# Mutating a nanobody against an anti-sigma factor antagonist

The nanobody covers a mostly helical surface of an anti-sigma factor antagonist from unclassified Candidatus Rokubacteria, where a polar patch of aspartate and serines adjoins exposed leucines, valines and methionines. Every structure and effect described here comes from a computed prediction of the interface, not from measurement.

Target sequence: MEIAVRRESSLIIVDMAGEIDVNAVARIRDTLGDLTKAASPQIVVNLTGATYIDSSGLGILMAARREALKGGGRLALCGMTKDVRMVLELTRLNKFFEIYDDEATARARFT

Starting nanobody: QVQLVESGGGLVQAGGSLRLSCAASGFTISDASTWWYRQAPGKEREWVAAIYADDGKTWYADSVKGRFTISRDNAKNTVYLQMNSLKPEDTAVYYCNVLDLSRGSTTPQYWGQGTQVTVSA

A model of the two together, with the target as the first chain:
Amino acid sequence: MEIAVRRESSLIIVDMAGEIDVNAVARIRDTLGDLTKAASPQIVVNLTGATYIDSSGLGILMAARREALKGGGRLALCGMTKDVRMVLELTRLNKFFEIYDDEATARARFT
Amino acid sequence: QVQLVESGGGLVQAGGSLRLSCAASGFTISDASTWWYRQAPGKEREWVAAIYADDGKTWYADSVKGRFTISRDNAKNTVYLQMNSLKPEDTAVYYCNVLDLSRGSTTPQYWGQGTQVTVSA
């Protein structure tokens, strides 16, 4: 699993590639923990490269969303693969997240 | 206060069956999605089956499809994993994990301590 942070003015893009699972949680928590503690964090998690997600991956994304909202910010998801989107829909987590088809659409909503 | 206790593991010969239980306390199991994971010696932990909170829809890893069945008994606040046609490669510690969606903006994830399943050739 690979994770990268891109910063553009007040917007933060977090790219996640590979398996977002129980074995990746520590890396994701460490990366998102710092970003979500900023004042009014504006975060887009780009899941274009994500091939898989499990309950641990879902849990850490939900926790990050909560921290972002607590700080007056936002966290959205974009670019979900078919398999990742299916898991969010089956768990009804799609109702908790702002979800966009791609990064360009998400960026337009975060200005 | 949330606890998950796995039970039902043991030693079984290949081709045999076991039924694992994940008994929950401190929350209502039907408000959560429950996932079974396993971890074989020297391997990373992997999920094998899930039952979702909504309509109780089930999902399985390819390696266990047709052999394992996850189910939920709301009266006993317990999730089960029926494991049939067991193979030596199913040998692992089995863990249950709960993702409880009913807790608002907090998404509590809880793990049990695990139960050992050993499948002899």
């Amino acid at each position: 699993m690979e994770i990268a942070v891109r910063r553009e003015s007040s917007l933060i893009i977090v790219d996640m590639a590979g398996e977002i699972d129980v074995n990746a949680v520590a890396r994701i928590r460490d990366t998102l923990g710092d970003l979500t503690k900023a004042a009014s964090p504006q975060i887009v998690v780009n899941l274009t490269g994500a091939t898989y997600i499990d309950s641990s991956g879902l849990g850490i994304l939900m926790a990050a969303r909560r921290e972002a909202l607590k700080g007056g910010g936002r966290l959205a998801l974009c670019g979900m693969t078919k398999d990742v989107r299916m898991v969010l829909e089956l768990t009804r987590l799609n109702k908790f997240f702002e979800i966009y088809d791609d990064e360009a659409t998400a960026r337009a909503r975060f200005t | 206060q949330v606890q998950l206790v796995e039970s039902g593991g043991g030693l079984v010969q290949a081709g045999g069956s076991l039924r694992l239980s994940c008994a929950a306390s401190g929350f209502t199991i039907s408000d959560a999605s429950t996932w079974w994971y396993r971890q074989a010696p020297g391997k990373e932990r992997e999920w094998v089956a899930a039952i979702y909170a909504d309509d109780g829809k089930t999902w399985y890893a390819d390696s266990v499809k047709g052999r394992f069945t996850i189910s939920r008994d709301n009266a006993k606040n317990t999730v089960y994993l029926q494991m049939n046609s067991l193979k030596p490669e199913d040998t692992a510690v089995y863990y249950c994990n709960v993702l409880d969606l009913s807790r608002g903006s907090t998404t509590p994830q809880y793990w049990g301590q695990g139960t050992q399943v050993t499948v002899s050739a």

Numbering is sequential along each chain and follows no antibody scheme. Each step mutates the current lead, the best binder so far.

## Step 1: leucine 99 to tryptophan, threonine 106 to tyrosine

In the binder's CDR3, Leu99 rests against target Ser55 and Leu58, and Thr106 hydrogen-bonds to target Arg66. The pair is predicted to impair binding and is dropped. No reliable pose emerges; the aromatic rings may be too bulky, but neither is tested alone.

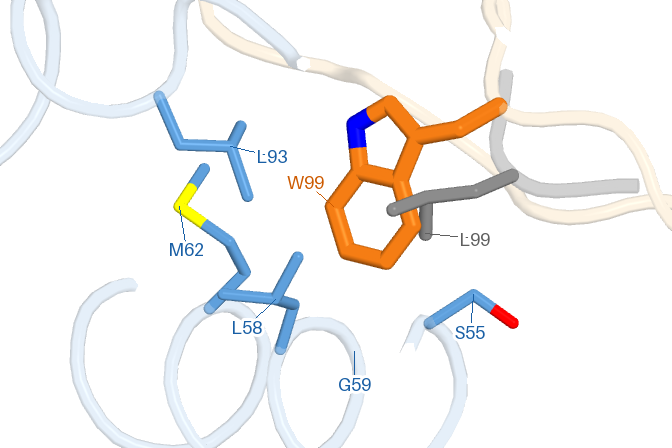
Leucine 99 to tryptophan near target Ser55, Leu58 and Met62, with the old side chain gray, the new one orange and target residues blue. Only one of the repeated predictions is pictured each time, with dashes for its possible hydrogen bonds; the text counts only contacts that most of the models share.

## Step 2: asparagine 97 to tyrosine, leucine 101 to methionine

CDR3 Asn97 hydrogen-bonds to target Ser55, while Leu101 touches target Leu93. Engineered into the current lead, these mutations loosen predicted binding and are discarded. The binder's placement is uncertain, though losing the asparagine's hydrogen bond is a plausible cost.

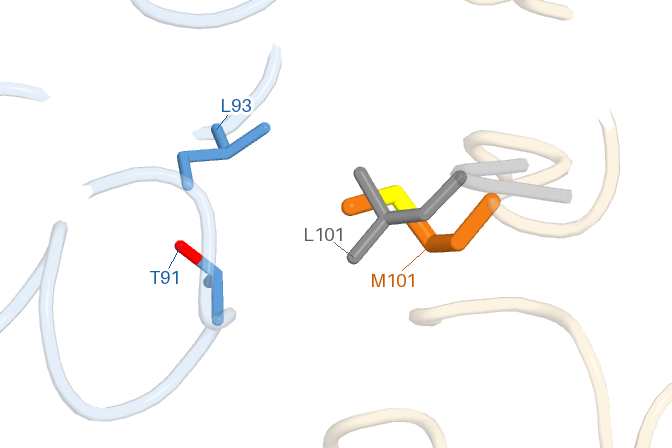
Leucine 101 to methionine, overlaid on the earlier pose, near target Thr91 and Leu93.

## Step 3: alanine 53 to leucine, serine 102 to glycine

Neither CDR2 Ala53 nor CDR3 Ser102 touches the target consistently. Carrying both mutations, the binder improves in predicted binding and becomes the current lead. Leu53 reaches target Thr91 and Arg92, binder Leu99 also gains contact with that threonine, and Gly102 has no steady partner. Added nonpolar contact may help, as may a more flexible CDR3.

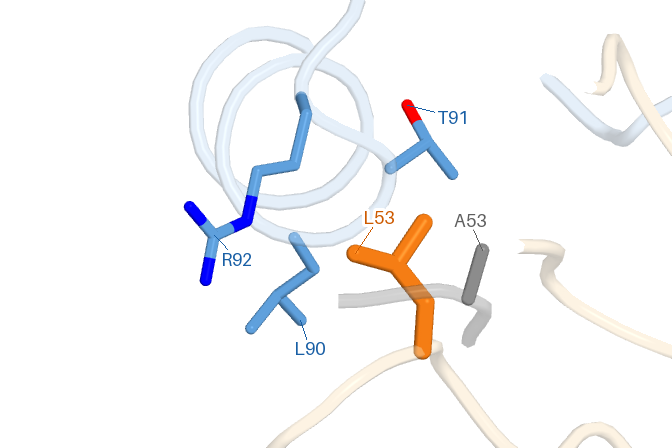
Alanine 53 to leucine beside target Leu90, Thr91 and Arg92.

## Step 4: aspartate 100 to glycine

CDR3 Asp100 has no consistent target contact. Against the current lead, the glycine variant is computed to be far worse and is dropped. It yields no dependable pose. The aspartate may support the loop's shape, which glycine would relax.

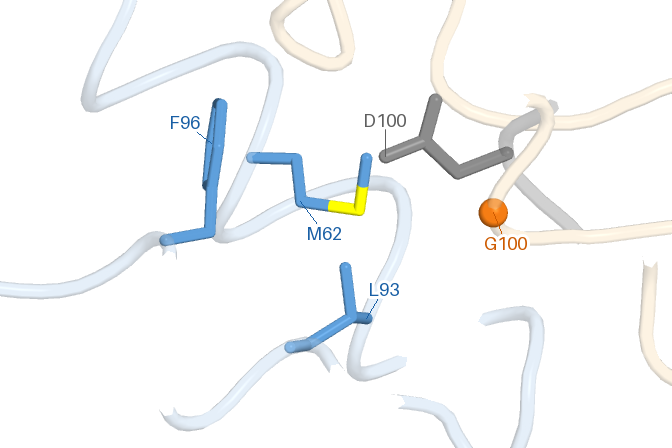
Aspartate 100 to glycine, with target Met62, Leu93 and Phe96.

## Step 5: glutamine 109 to asparagine

CDR3 Gln109 hydrogen-bonds to target Ser56. The predicted effect of shortening it is favorable, and the mutation joins the current lead. Asn109 bonds instead to the backbone of target Ser55. A shorter amide has less freedom to lose on binding, and a backbone partner is relatively fixed, which may explain the gain.

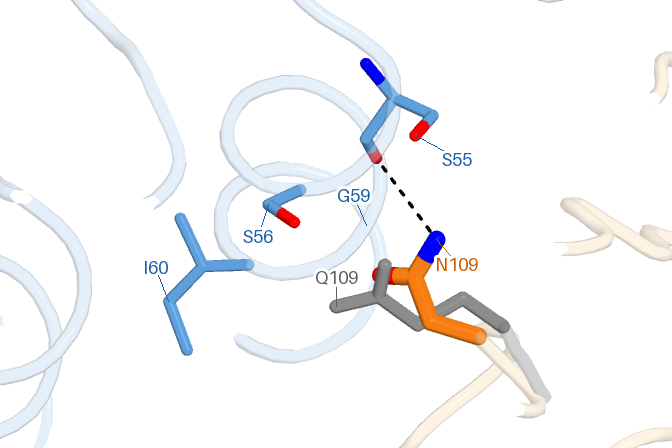
Glutamine 109 to asparagine beside target Ser55 and Ser56.

## Step 6: asparagine 109 to alanine

Alanine replaces the binder amide that bonds to the backbone of target Ser55. The modelled outcome is a steep decline, so Asn109 stays. No pose is trustworthy, but a methyl side chain cannot hydrogen-bond, which probably contributes.

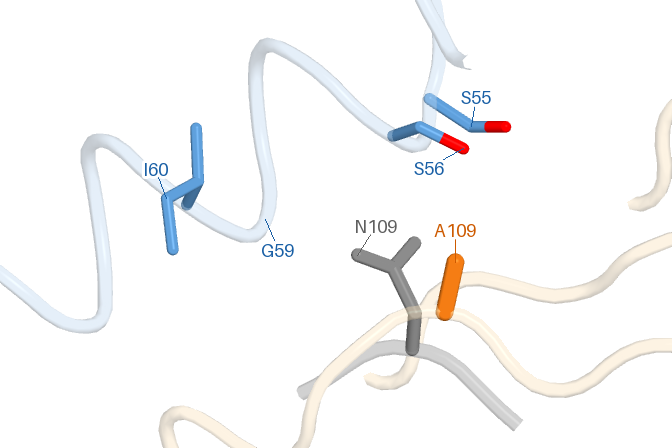
Asparagine 109 to alanine near target Ser55, Ser56 and Gly59.

## Step 7: tyrosine 52 to aspartate, leucine 99 to phenylalanine

CDR2 Tyr52 lies against target Leu90 and Thr91, and CDR3 Leu99 against target Ser55, Leu58 and Thr91. The pair is expected to impair binding severely and is discarded.

Asp52 keeps only target Leu90, while Phe99 adds target Gly59 and Leu93. Binder Glu44 gains a hydrogen bond to target Asn23, but binder Pro108 leaves target Met62. A charge beside leucine, or a ring that displaces CDR3, could outweigh the added contacts.

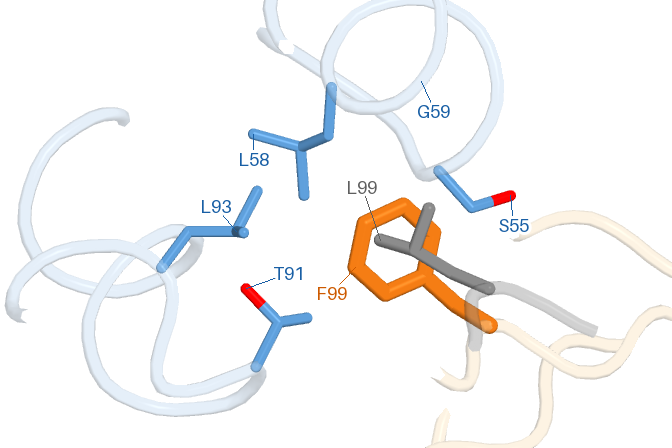
Leucine 99 to phenylalanine among target Ser55, Leu58, Thr91 and Leu93.

## Step 8: serine 33 to asparagine, leucine 99 to serine

CDR1 Ser33 grazes target Thr91, which binder Leu99 contacts along with target Ser55 and Leu58. Together the mutations greatly loosen predicted binding and are not kept. The pose is unresolved; lost hydrophobic contact at 99 or crowding at 33 could be responsible.

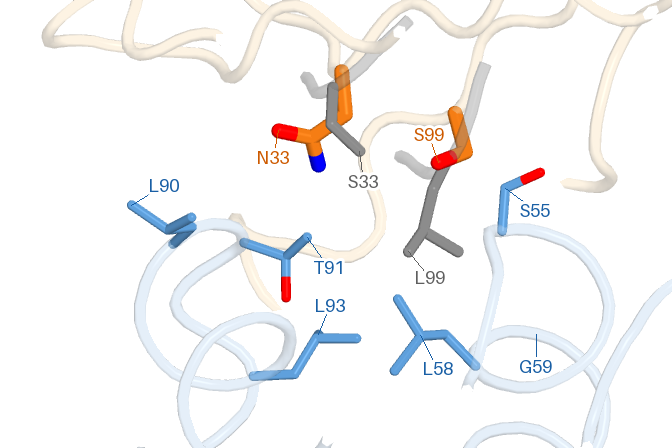
Leucine 99 to serine and serine 33 to asparagine, with target Leu58, Leu90 and Thr91.

## Step 9: asparagine 109 to tyrosine

Binder Asn109 holds the backbone of target Ser55. Carrying tyrosine there, the binder is heavily impaired in modelled binding, and the current lead stands. The variant cannot be placed reliably, but the ring is probably too large to reproduce that short-range bond.

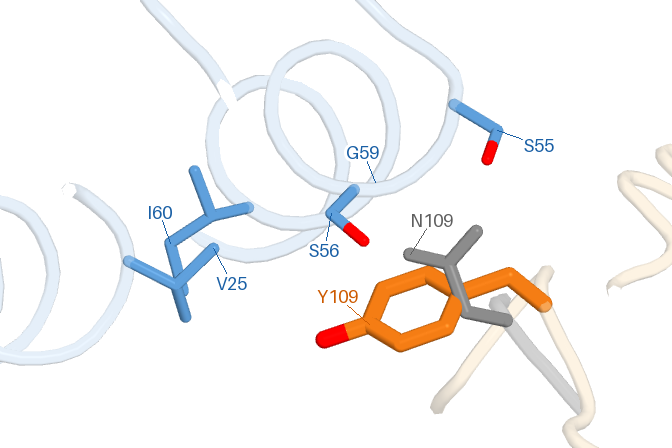
Asparagine 109 to tyrosine near target Val25, Ser55 and Ile60.

## Step 10: leucine 99 to asparagine

An amide of similar size replaces the binder leucine touching target Ser55, Leu58 and Thr91. Predicted binding is far worse than the current lead's, so leucine remains. No clear pose results, but matching size evidently falls short, suggesting a need for nonpolar character.

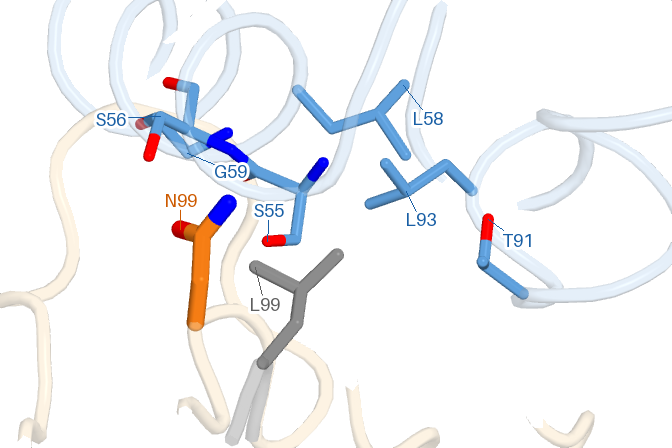
Leucine 99 to asparagine, overlaid on the earlier pose, near target Ser55, Leu58 and Thr91.

## Step 11: tyrosine 52 to arginine

Binder Tyr52 covers target Leu90 and Thr91. The computed call for arginine is neutral, and tyrosine is retained.

Arg52 lies against target Arg92, bringing like charges together, while binder Asp55 forms a salt bridge to that same target residue. Binder Trp35 and Trp59 gain target Thr91, but Trp59 loses target Met86 and binder Pro108 loses target Met62. These gains and losses may roughly cancel.

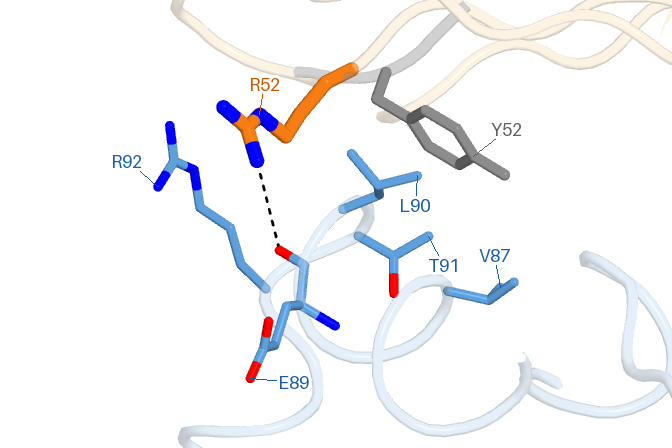
Tyrosine 52 to arginine beside target Leu90, Thr91 and Arg92.

## Step 12: leucine 99 to glutamine

A longer polar side chain replaces binder Leu99, which meets target Ser55, Leu58 and Thr91. The predicted outcome is a large decline, and the mutation is dropped. No credible pose emerges; burying an amide against the target's leucine probably costs more than it returns.

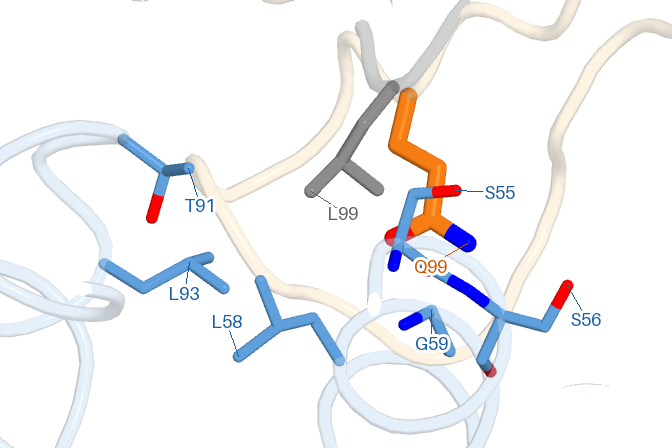
Leucine 99 to glutamine, overlaid on the earlier pose, near target Ser55, Leu58 and Thr91.

## Step 13: serine 33 to leucine

Binder Ser33 only brushes target Thr91. Leucine is predicted to impair binding sharply, so serine stays. The complex is too uncertain to show why, though there may be room only for a small residue.

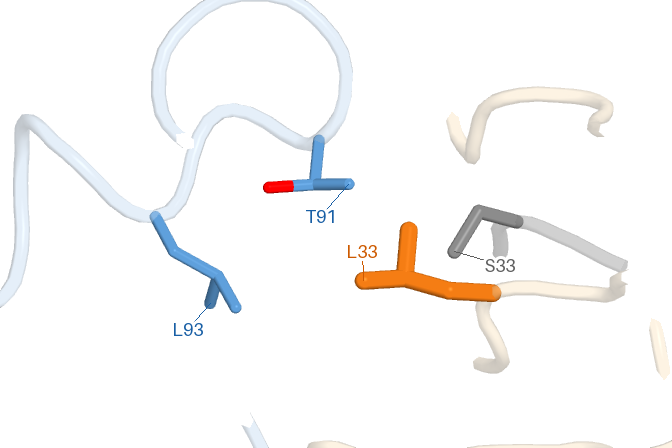
Serine 33 to leucine near target Thr91 and Leu93.

## Step 14: aspartate 54 to valine, leucine 101 to alanine

CDR2 Asp54 forms a salt bridge with target Arg92, and CDR3 Leu101 now touches target Arg92, Leu93 and Phe96. Engineered into the current lead, the mutations tighten predicted binding, and both carry forward.

Val54 nestles against target Leu90 and Arg92, and its backbone hydrogen-bonds to that of Leu90. Ala101 makes no steady contact, and binder Trp35 loses target Val87. A closer CDR2 fit may outweigh the salt bridge, since such bridges often add little when exposed to water, but neither mutation can be credited alone.

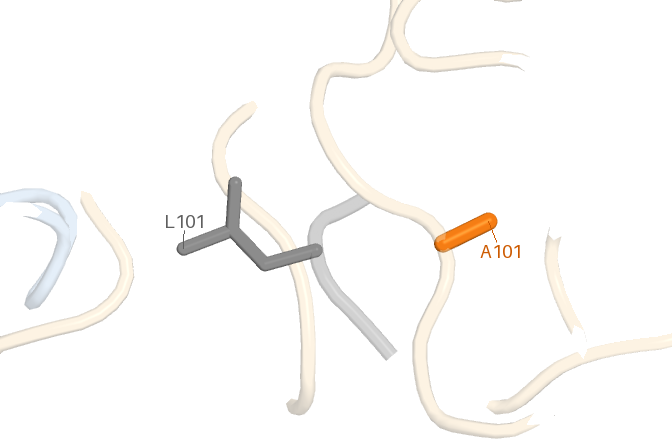
Leucine 101 to alanine, with the old binder overlaid on the new pose and no target residue close enough to draw.

## Step 15: serine 33 to histidine, asparagine 109 to tyrosine

Binder Ser33 skims target Leu90 and Thr91, while Asn109 bonds to the backbone of target Ser55. Carrying both rings, the binder is greatly impaired in predicted binding and is set aside. It has no reliable pose, and the loss echoes the earlier results for tyrosine at 109 and added bulk at 33.

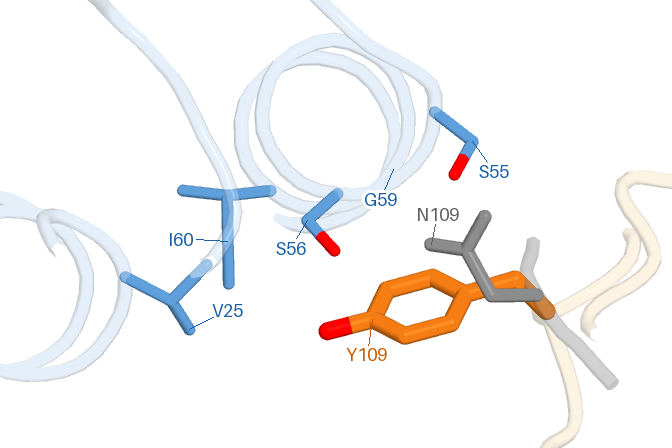
Asparagine 109 to tyrosine beside target Ser55, Ser56 and Ile60.

## Step 16: threonine 106 to valine

CDR3 Thr106 now makes only glancing contact with target Arg66. Valine is computed to be worse than the current lead and is not kept. It too grazes that arginine, while binder Trp35 gains target Leu58 and binder Leu99 gains target Leu93. These contacts do not explain the decline.

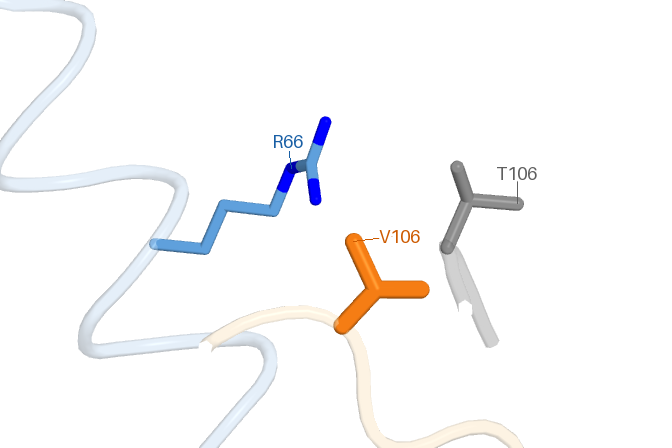
Threonine 106 to valine near target Arg66.

## The final design

The best design comes from step 14 and carries Leu53, Val54, Ala101, Gly102 and Asn109. Its predicted binding is far better than the starting nanobody's, with moderate confidence in the modelled interface.

Final nanobody: QVQLVESGGGLVQAGGSLRLSCAASGFTISDASTWWYRQAPGKEREWVAAIYLVDGKTWYADSVKGRFTISRDNAKNTVYLQMNSLKPEDTAVYYCNVLDAGRGSTTPNYWGQGTQVTVSA

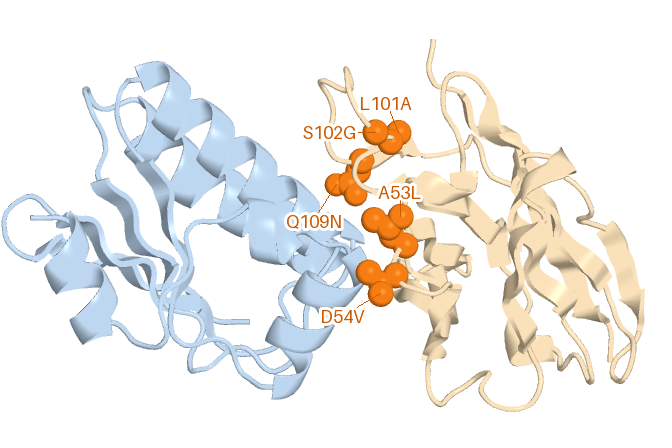
The final complex, with the target pale blue, the binder pale orange and side chains that differ from the start as orange spheres.

## What this target wants from a binder

At the polar patch, the predictions favor compact amides: binder Asn97 and Asn109 both bond to target Ser55. Framework Tyr37 bonds to target Asp54 and Ser55, with binder Trp35 alongside, though neither is varied here.

Against target Leu58 and Thr91, they favor a medium-sized aliphatic side chain, binder Leu99. Along target Leu90 to Arg92, they favor a largely nonpolar CDR2 face of Tyr52, Leu53 and Val54, the last two introduced together with small CDR3 residues at 102 and 101.

On the binder, the predictions argue against polar residues at 99, alanine or tyrosine at 109, bulk at 33, glycine at 100 and valine at 106. Aromatics at 99 also fare poorly, though only tested in pairs. Extra contacts need not improve predicted binding, and residues that scarcely meet the target can still matter.